# Reading an Interface: A Nanobody on a Maturase-Specific Domain

## The surface under the binder

Our binder, a nanobody, covers a patch where two helices and a loop of the target meet. The target is the group II intron maturase-specific domain-containing protein from Cyclobacteriaceae. Every structure and every verdict on binding here is computed from models; nothing has been measured.

Target sequence: MGGSFLQFDCKMSRKSKVRINGELRKLNFHNKSQRGIQDLATLLNPKIRGWVQYYGKISRRSLKPVFYYLHHRLIRWILNKYKSFKGSKVKAVKWLRQVTVSYPNLFYHWELGYKLV

Starting binder sequence: QVQLVESGGGSVQAGGSLRLSCAASGYTSSNTIYAWFRQAPGKGDERVAVILTGVGSTNYADSVKGRFTISQDNAKNTVYLQMNSLKPEDTALYYCASGEELKPVFDYDNWGQGTQVTVSS

The two are predicted to dock like this:
């Protein structure tokens, strides 16, 4: 039971939350440090589009915890890839925020307003 | 390592079109990021267009959205900026920049010297 799972709002079923986390685990992108962030976006964007399409008929706000969890996994990947951050989540979050501002359509959900808080 | 050379600048009347080219020499990858910047007299630099070649997405400044189009020809290592419906306020030095990938030092690795665009009313 992951902590991010407990933050999903009540409109998204527990089964749906488990399935999304399973899909993210199958991608195993936190161990793909040789990939660039664009490669990661190419891998994830089809999944993100499917989630938006599938759950958008229920509630667009219910996707907010999903993308919050995705962003935490992105931070883990960033820290694995860029040792210059020396494990600092603060530096990694700052950098990812700069990416969302400079490249707002890198990940599909960023265009829809699900940006890093 | 990578050298960027712009061409296609010149003078045009308002409402006209120009196509700028940015030829890249040296090694590039499928994840290269290209951007066009401009510097108008008395103003700071503005990024007018960017292409993320890995994901294939583009983004534009609000001031040029709908009028400018960035594209690339991978076979020629060349990036283009098609500029339509030009206005006098588009007058600027236009230059391109490239980076191989988004990195913790958030900057472009290579910069061109630029090509002048002048739009008369």
């Amino acid at each position: 039971m992951g902590g991010s799972f407990l933050q999903f709002d009540c409109k998204m079923s527990r089964k749906s939350k488990v399935r999304i986390n399973g899909e993210l685990r199958k991608l195993n992108f936190h161990n793909k440090s040789q990939r660039g962030i664009q490669d990661l976006a190419t891998l994830l964007n089809p999944k993100i589009r499917g989630w938006v399409q599938y759950y958008g008929k229920i509630s667009r706000r219910s996707l907010k915890p999903v993308f919050y969890y995705l962003h935490h996994r992105l931070i883990r990947w960033i820290l694995n890839k860029y040792k210059s951050f020396k494990g600092s989540k603060v530096k990694a979050v700052k950098w990812l925020r700069q990416v969302t501002v400079s490249y707002p359509n890198l990940f599909y959900h960023w265009e829809l307003g699900y940006k890093l808080v | 390592q990578v050298q960027l050379v712009e061409s296609g600048g010149g003078s045009v009347q308002a409402g006209g079109s120009l196509r700028l080219s940015c030829a890249a020499s040296g090694y590039t990858s499928s994840n290269t990021i290209y951007a066009w910047f401009r510097q108008a007299p008395g103003k700071g630099d503005e990024r007018v267009a960017v292409i993320l070649t890995g994901v294939g997405s583009t983004n534009y400044a609000d001031s040029v959205k709908g009028r400018f189009t960035i594209s690339q020809d991978n076979a020629k290592n060349t990036v283009y900026l098609q500029m339509n419906s030009l206005k006098p306020e588009d007058t600027a030095l236009y230059y391109c920049a490239s980076g191989e990938e988004l990195k913790p030092v958030f900057d472009y690795d290579n910069w061109g010297q630029g090509t002048q665009v002048t739009v008369s009313s």

Residues are numbered sequentially along each chain, not by an antibody scheme.

On the target, helix residues I37, Q38, D39 and A41 form one side of the patch, and F85 and S102 come from other helices. The loop Y103, P104, N105 and L106 crosses it, with Y82 nearby. So the surface mixes aromatic and nonpolar side chains with polar groups that can hydrogen-bond. In the starting binder, CDR1 uses N31 to bond to the target's Q38 and D39. CDR2 lays V50, L52 and V55 over the nonpolar parts, and CDR3 brings L102 and P104 to the target's I37, Y82, F85 and Y103.

Each variant below is compared with the parent, meaning the best design so far.

## CDR2 and CDR3 around Y103

Problem: Evaluate N59Y/F106M, one change in CDR2 and one in CDR3: better binder, worse binder, or equivalent?

Solution: Better binder, by prediction, and the new parent. The binder's N59 lies against the target's P104, while Y59 reaches the target's S102 and Y103 instead. F106 only grazes the target's Y103, and M106 makes no lasting contact. Around them, S30 and N31 gain hydrogen bonds to the target's D39, while G54 and V55 lose backbone bonds to Q38. Contact with S102 and Y103 may be what helps at 59, but the two changes are not separated.

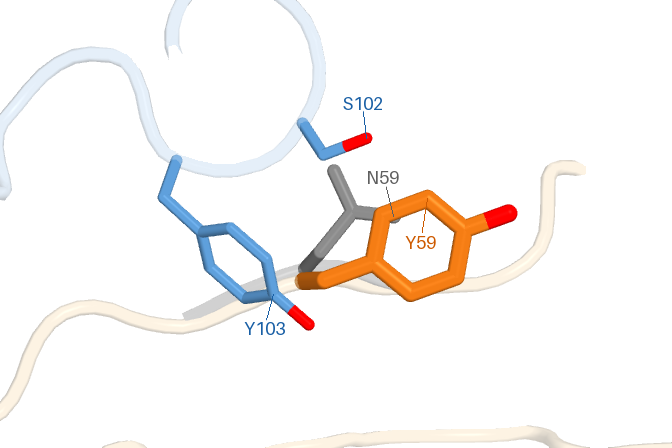
N59Y in close-up, with the old side chain gray, the new one orange and the target's S102 and Y103 blue. Dashes in these pictures mark polar contacts in a single prediction; some don't hold up in repeat predictions, and the text doesn't count them.

Problem: Would you expect Y59Q/L102I/P104I, one change in CDR2 and two in CDR3, to help this binder engage the target?

Solution: No, it is predicted to hinder engagement badly, so the parent stays. In the parent, Y59 touches the target's S102 and Y103, L102 sits among I37, W95, V99 and Y103, and P104 rests against Y82, F85 and W95. The model finds no trustworthy placement for the variant, so its new contacts cannot be read. Both CDR3 changes keep a nonpolar side chain, so perhaps shape matters here as well as greasiness.

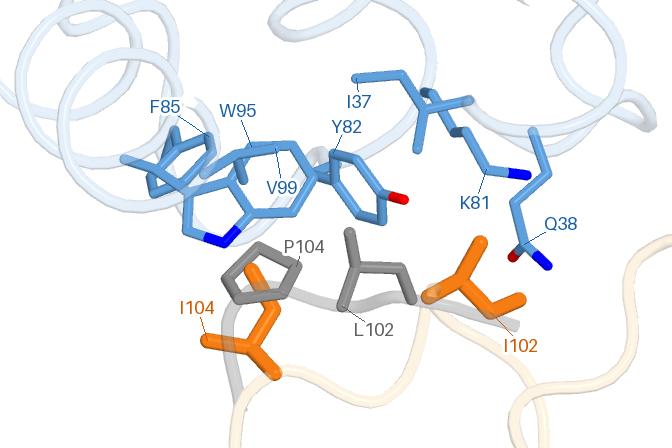
L102I and P104I, laid onto the earlier design's pose, near the target's I37, Y82, F85, W95 and V99.

Problem: Would the Y59T/E101D/D107K variant, changed once in CDR2 and twice in CDR3, bind the target less well than the parent?

Solution: No, it is predicted to bind better, and it becomes the parent. T59 still touches the target's S102 and Y103, and its side chain adds a hydrogen bond to the backbone of S102. E101 forms a salt bridge with the target's K81; D101 gives that up and lies against G36. Residue 107 has no lasting contact before or after. The threonine's hydroxyl is a plausible contributor, though the three changes arrive together.

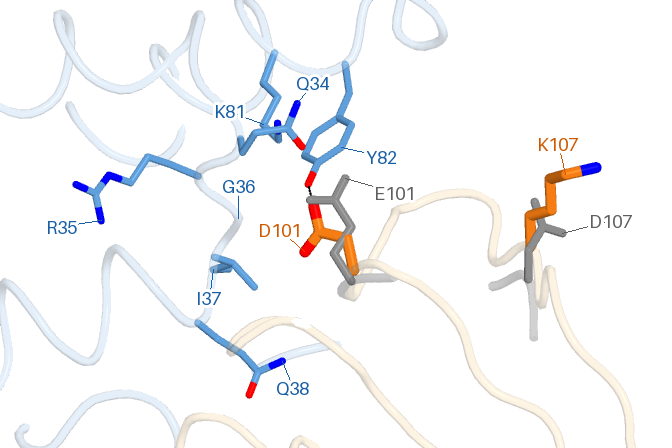
E101D and D107K near the target's R35, G36, Q38 and K81.

Problem: Does L52H/S57R, a pair of changes in CDR2, improve complementarity at the interface with the target?

Solution: No, binding is predicted to worsen greatly, and the parent stays. L52 lies against the target's Q38 and Y103; S57 touches Y103 and hydrogen-bonds to N105. The variant has no dependable modelled pose to replace these contacts. One inference is that a small serine suits its site better than a long, charged arginine, but L52H could be as much to blame.

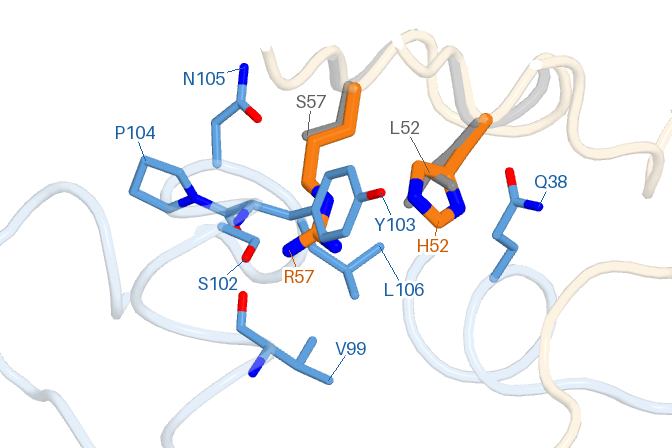
L52H and S57R, laid onto the earlier design's pose, near the target's Q38, Y103, N105 and L106.

## CDR1 beside the Q38 helix

Problem: Up, down, or flat: predicted binding after N31Q/T32D/P104T, two changes in CDR1 and one in CDR3?

Solution: Down, and a long way; the parent stays. N31 bonds to the target's Q38 through its backbone and to D39 through its side chain, and Q31 keeps neither. D32 does pick up a backbone bond to Q38. In CDR3, P104 rests against the target's Y82, F85 and W95, whereas T104 just brushes W95. The whole pose moves, so the loss cannot be pinned to one change. Threonine is more polar than proline, which may suit these aromatic neighbors less.

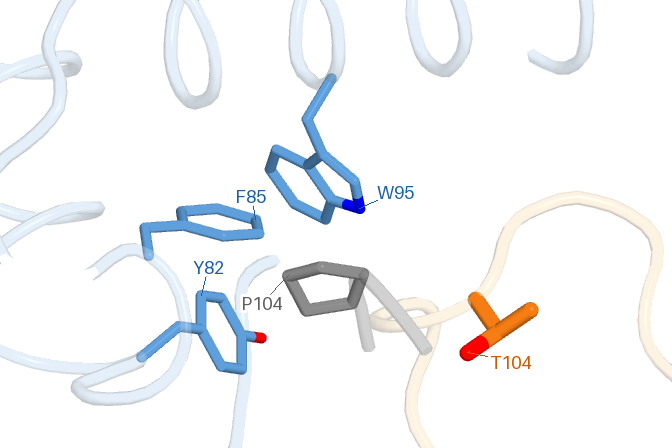
P104T beside the target's Y82, F85 and W95.

## CDR2 over Y103 and N105

Problem: Evaluate L52F/T59N, both in CDR2: better binder, worse binder, or equivalent?

Solution: Worse binder, by prediction, so the parent stays. F52 keeps L52's contacts with the target's Q38 and Y103 and adds L106, so nothing visible is lost there. T59 has a side-chain bond to the backbone of S102 and touches both S102 and Y103; N59 keeps only Y103. S57 also leaves Y103, while R47 gains a bond to it. Losing the link to S102 may matter, but L52F is not cleared.

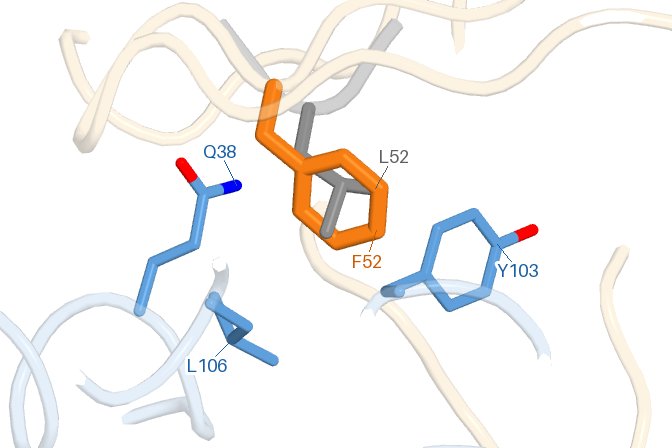
L52F near the target's Q38, Y103 and L106.

Problem: Would you expect S30R/L52Y/S57T, one change in CDR1 and two in CDR2, to help this binder engage the target?

Solution: No, it is predicted to hinder engagement severely, and the parent stays. S30 grazes the target's Q38, L52 covers Q38 and Y103, and S57 touches Y103 and bonds to N105. The variant's modelled position is too uncertain to show what replaces them. All three new side chains are larger, so crowding is a reasonable guess, even though threonine keeps serine's hydroxyl.

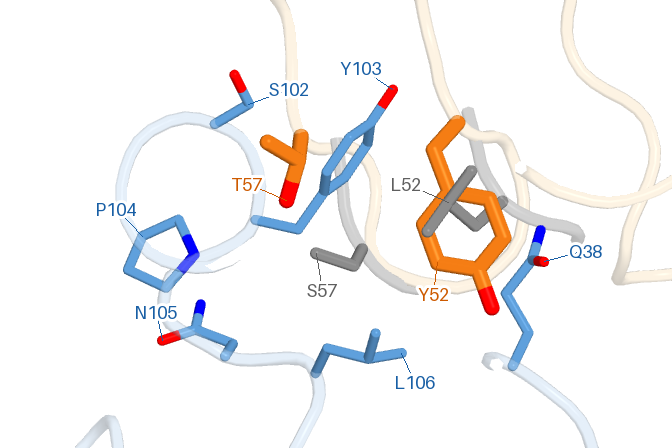
L52Y and S57T near the target's Q38, Y103, N105 and L106.

Problem: Would the L52F/S57G/L102A variant, with two changes in CDR2 and one in CDR3, bind the target less well than the parent?

Solution: Yes, far less well, by prediction; the parent stays. L52 lies over the target's Q38 and Y103, S57 bonds to N105, and L102 nestles against V99 and Y103. No reliable pose emerges for the variant. Glycine has no hydroxyl to bond with and alanine offers less nonpolar surface than leucine, so both probably give something up, in shares we cannot divide.

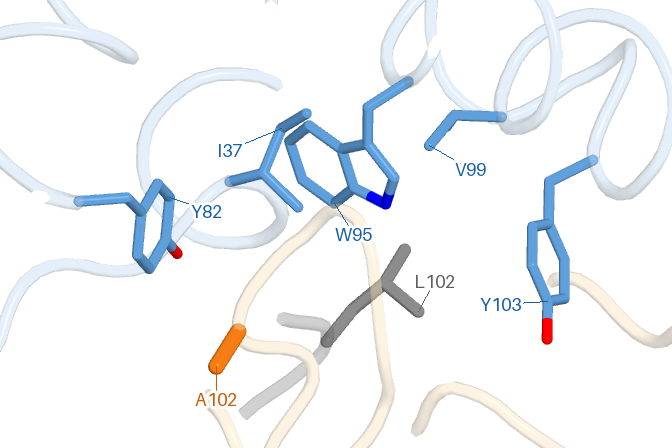
L102A, laid onto the earlier design's pose, near the target's I37, W95, V99 and Y103.

## CDR3 and its neighbors at Y82, F85 and W95

Problem: Does T59Q/P104Y, one change in CDR2 and one in CDR3, improve complementarity at the interface with the target?

Solution: No, binding is predicted to worsen, and the parent stays. Q59 touches the target's Y103 and P104 but loses T59's contact and hydrogen bond with S102. The binder's own P104 sits against Y82, F85 and W95, and Y104 holds none of them. N31 gains contacts with G36 and Q38, evidently without making up the difference. Tyrosine may be too bulky for proline's place.

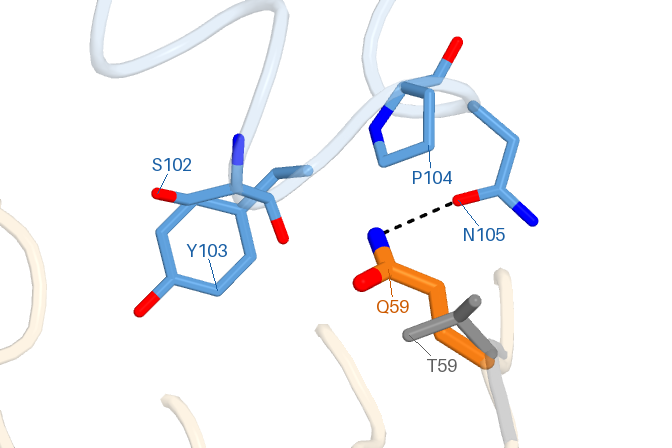
T59Q, with the old binder laid onto the new pose, near the target's S102, Y103 and P104.

Problem: Up, down, or flat: predicted binding after I33Y/T53N/P104F, one change in each CDR?

Solution: Down, and the parent stays. Y33, like I33, makes only light contact, now with the target's Y103 as well as Q38. N53 gains a backbone bond to Q38, but G54 and V55 lose theirs. F104 leaves the target's Y82, F85 and W95 altogether. Phenylalanine is nonpolar, so size is the likelier obstacle at 104, if that change is the cause.

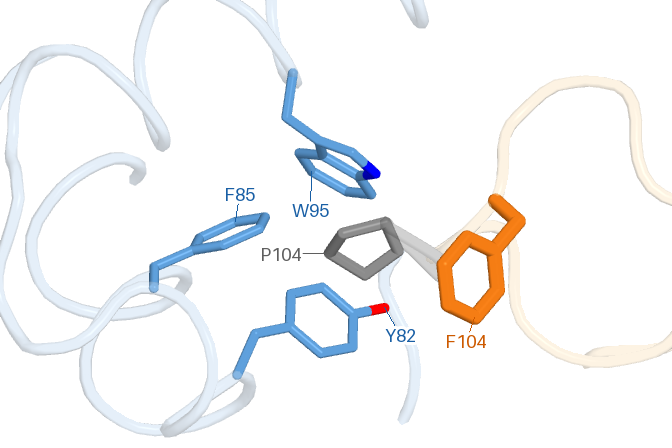
P104F in close-up with the target's Y82, F85 and W95.

Problem: Evaluate N31M/P104A, one change in CDR1 and one in CDR3: better binder, worse binder, or equivalent?

Solution: A much worse binder, by prediction; the parent stays. M31 keeps the backbone bond to the target's Q38 and lies along Q38, D39 and T42, but loses N31's side-chain bond to D39. A104 has no lasting contact where P104 meets Y82, F85 and W95. S57 and T59 also let go of Y103. Methionine's nonpolar side chain is a poor partner for a charged aspartate, which may explain part of the drop.

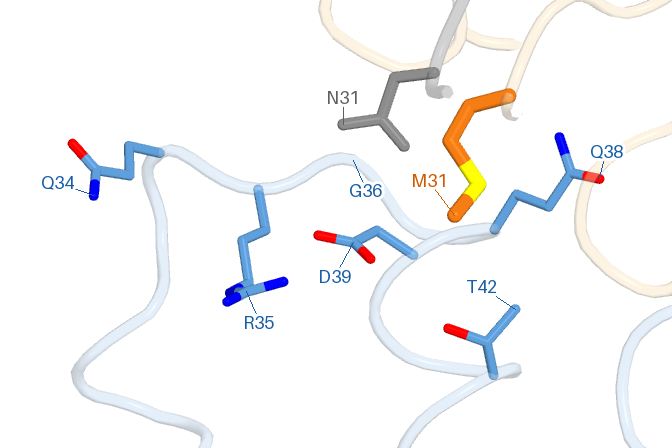
N31M near the target's Q38, D39 and T42.

## The middle of CDR2 and the tip of CDR3

Problem: Would you expect G54S/T59Y/L102K, two changes in CDR2 and one in CDR3, to help this binder engage the target?

Solution: No, it is predicted to hinder engagement strongly, so the parent stays. G54 bonds to the target's Q38 through its backbone, T59 holds S102 and Y103, and L102 rests against V99 and Y103. The variant's pose is not predicted with any certainty. The likeliest strain is a charged lysine placed beside nonpolar V99, though the other changes are not ruled out.

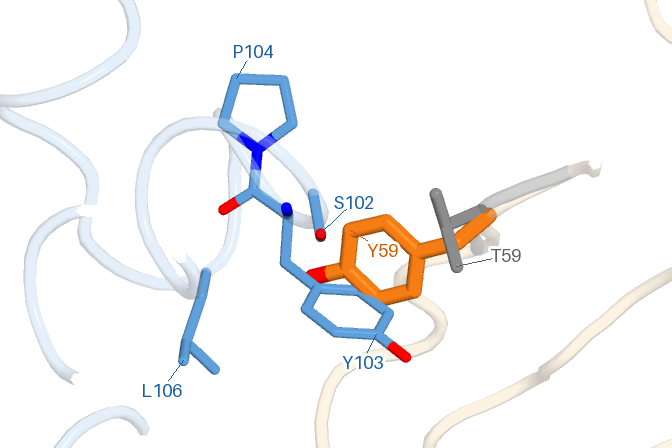
T59Y, laid onto the earlier design's pose, near the target's S102, Y103 and P104.

Problem: Would the S57W/K103R variant, with one change in CDR2 and one in CDR3, bind the target less well than the parent?

Solution: Yes, far less well, by prediction, and the parent stays. S57 touches the target's Y103 and bonds to N105; K103 lies against Y82. Neither replacement can be placed with confidence. K103R keeps its positive charge, while S57W swaps a small polar side chain for a very large ring, so the tryptophan is the more obvious suspect.

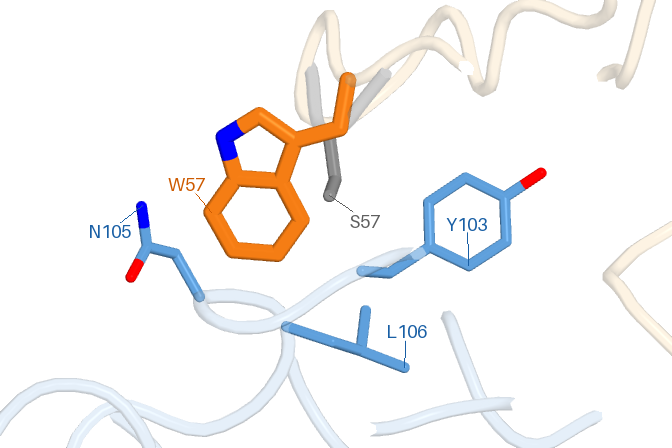
S57W near the target's Y103, N105 and L106.

Problem: Does S30M/L102G, one change in CDR1 and one in CDR3, improve complementarity at the interface with the target?

Solution: No, binding is predicted to worsen; the parent stays. G102 has no side chain to cover the target's V99 and Y103 as L102 does, and offers just a backbone bond to Y82. M30 loses S30's faint touch on Q38. New contacts from I33, R47 and T58 accompany losses at S57 and T59. The missing leucine surface is a sensible explanation, but not an isolated one.

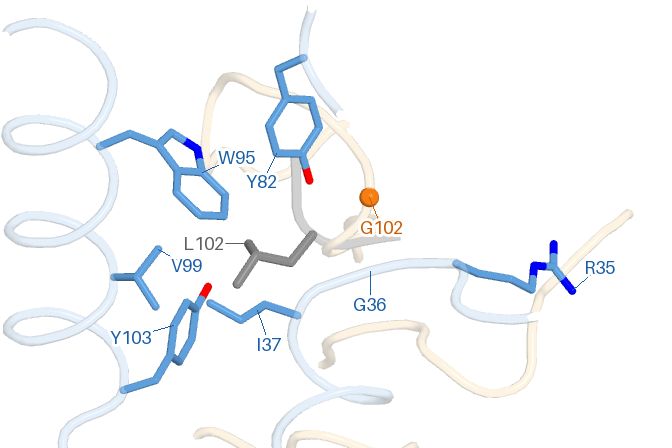
L102G near the target's I37, Y82, V99 and Y103.

Problem: Up, down, or flat: predicted binding after S30Y/P104F, one change in CDR1 and one in CDR3?

Solution: Down, and the parent stays. Y30 gains a hydrogen bond and close contact with the target's D39. F104, however, loses Y82, F85 and W95, while L52 leaves Q38 and S57 leaves Y103. The gain in CDR1 apparently does not pay for what goes elsewhere, perhaps because the bulky ring cannot take proline's place.

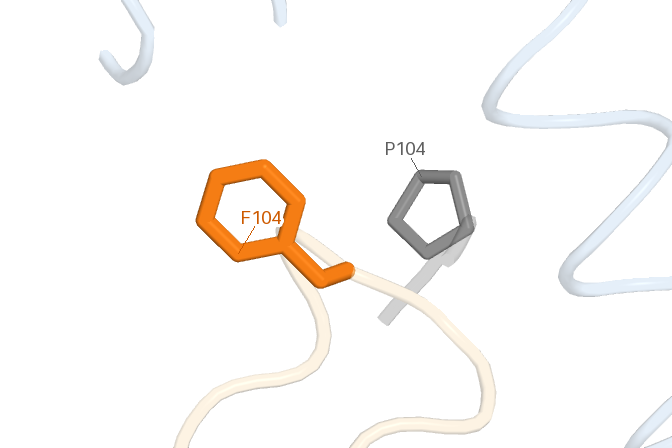
P104F, with the old binder laid onto the new pose and no target residue close enough to be drawn.

Problem: Evaluate T53D/S57G, both in CDR2: better binder, worse binder, or equivalent?

Solution: A far worse binder, by prediction; the parent stays. T53 makes only slight contact with the target's Q38, whereas S57 touches Y103 and bonds to N105. The model gives no firm pose for the variant. Glycine cannot supply serine's side-chain bond, a likely cost, but the charge added by T53D may also contribute.

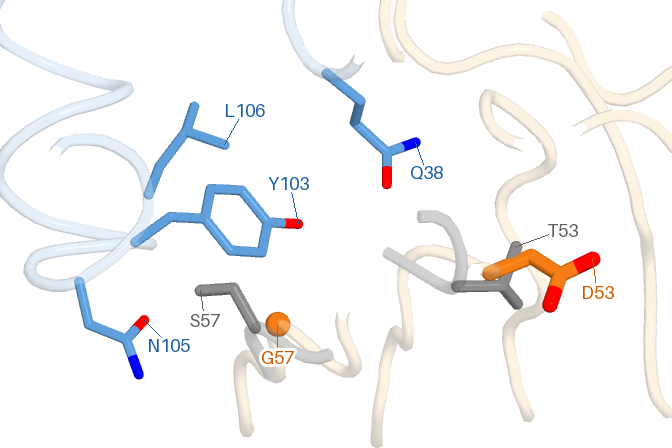
S57G and T53D, laid onto the earlier design's pose, near the target's Q38, Y103 and N105.

## The A41 and W95 sides of the patch

Problem: Would you expect V55L/G99M, one change in CDR2 and one in CDR3, to help this binder engage the target?

Solution: Yes, it is predicted to help, and it becomes the parent. V55 bonds to the target's Q38 through its backbone and touches L106; L55 trades both for contact with A41 and T42. M99 adds a light touch on Y103. The pose shifts, and S30 and N31 now hydrogen-bond to the target's R35, while S57 loses contact with Y103. Leucine's longer nonpolar side chain may suit A41, but the shift blurs the credit.

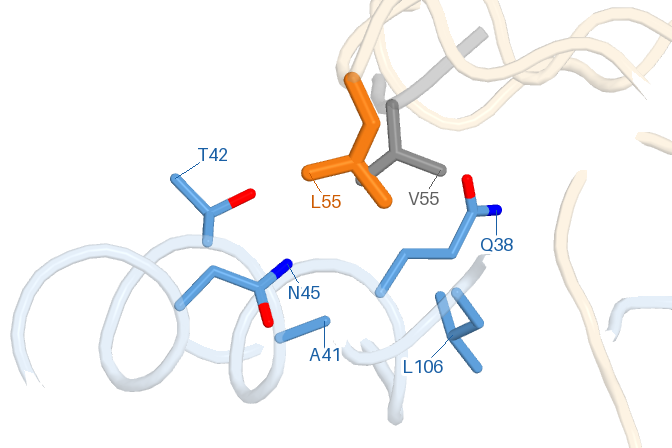
V55L near the target's Q38, A41, T42 and L106.

Problem: Would the M99K/M106Y variant, changed twice in CDR3, bind the target less well than the parent?

Solution: Yes, far less well, by prediction, so the parent stays. M106 now lies against the target's W95, Q98, V99 and Y103, and Y106 keeps none of these contacts. K99 grazes Y103 just as M99 does. S30 and N31 also lose their bonds to R35. A flexible, nonpolar methionine probably suits W95 and V99 better than a rigid ring with a polar end, though M99K is not tested alone.

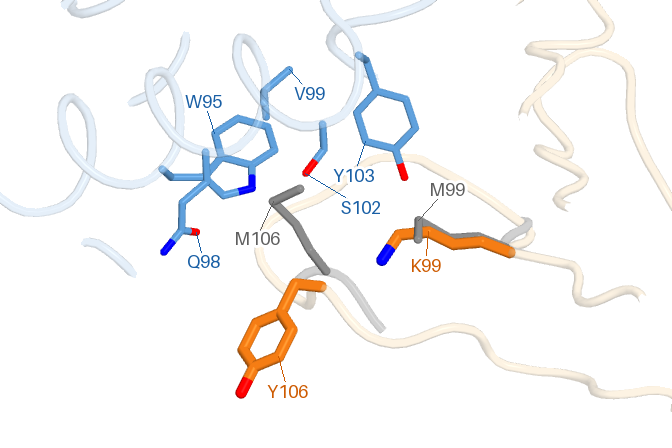
M106Y and M99K near the target's W95, Q98, V99 and Y103.

## What this surface wants

The overall best is the V55L/G99M variant, predicted to bind far better than the starting design.

Best binder sequence: QVQLVESGGGSVQAGGSLRLSCAASGYTSSNTIYAWFRQAPGKGDERVAVILTGLGSTTYADSVKGRFTISQDNAKNTVYLQMNSLKPEDTALYYCASMEDLKPVMKYDNWGQGTQVTVSS

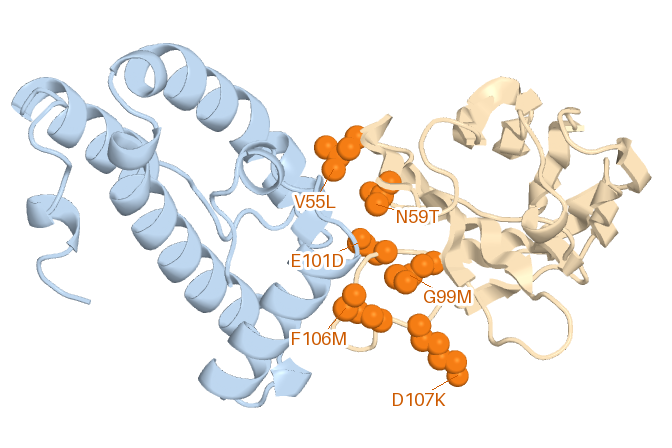
The whole final complex, with the target pale blue, the binder pale orange and the side chains that differ from the start as orange spheres.

The predictions favor a nonpolar core with hydrogen bonds around it. In CDR3, L102 covers the target's I37, V99 and Y103, P104 meets Y82 and F85, and M106 lies along W95 and V99. Leucine at 102 and proline at 104 look worth keeping: every replacement tried, smaller, larger or more polar, comes in a variant predicted to be worse. Each had company, so the case is strong but not proven.

In CDR2, the predictions favor leucine at 52 and 55, against Y103 and L106 and against A41 and T42. Position 57 seems to want a small side chain with a hydroxyl, bonding at N105; glycine, threonine, arginine and tryptophan all appear in much worse variants. At 59, threonine does best, while asparagine and glutamine lose touch with S102 when they replace it.

In CDR1, N31 suits the polar edge at R35, Q38 and D39, and neither glutamine nor methionine is predicted to stand in for it. The things to avoid are charge or bulk pushed into the core, and a new contact at the rim bought with a lost one at the center.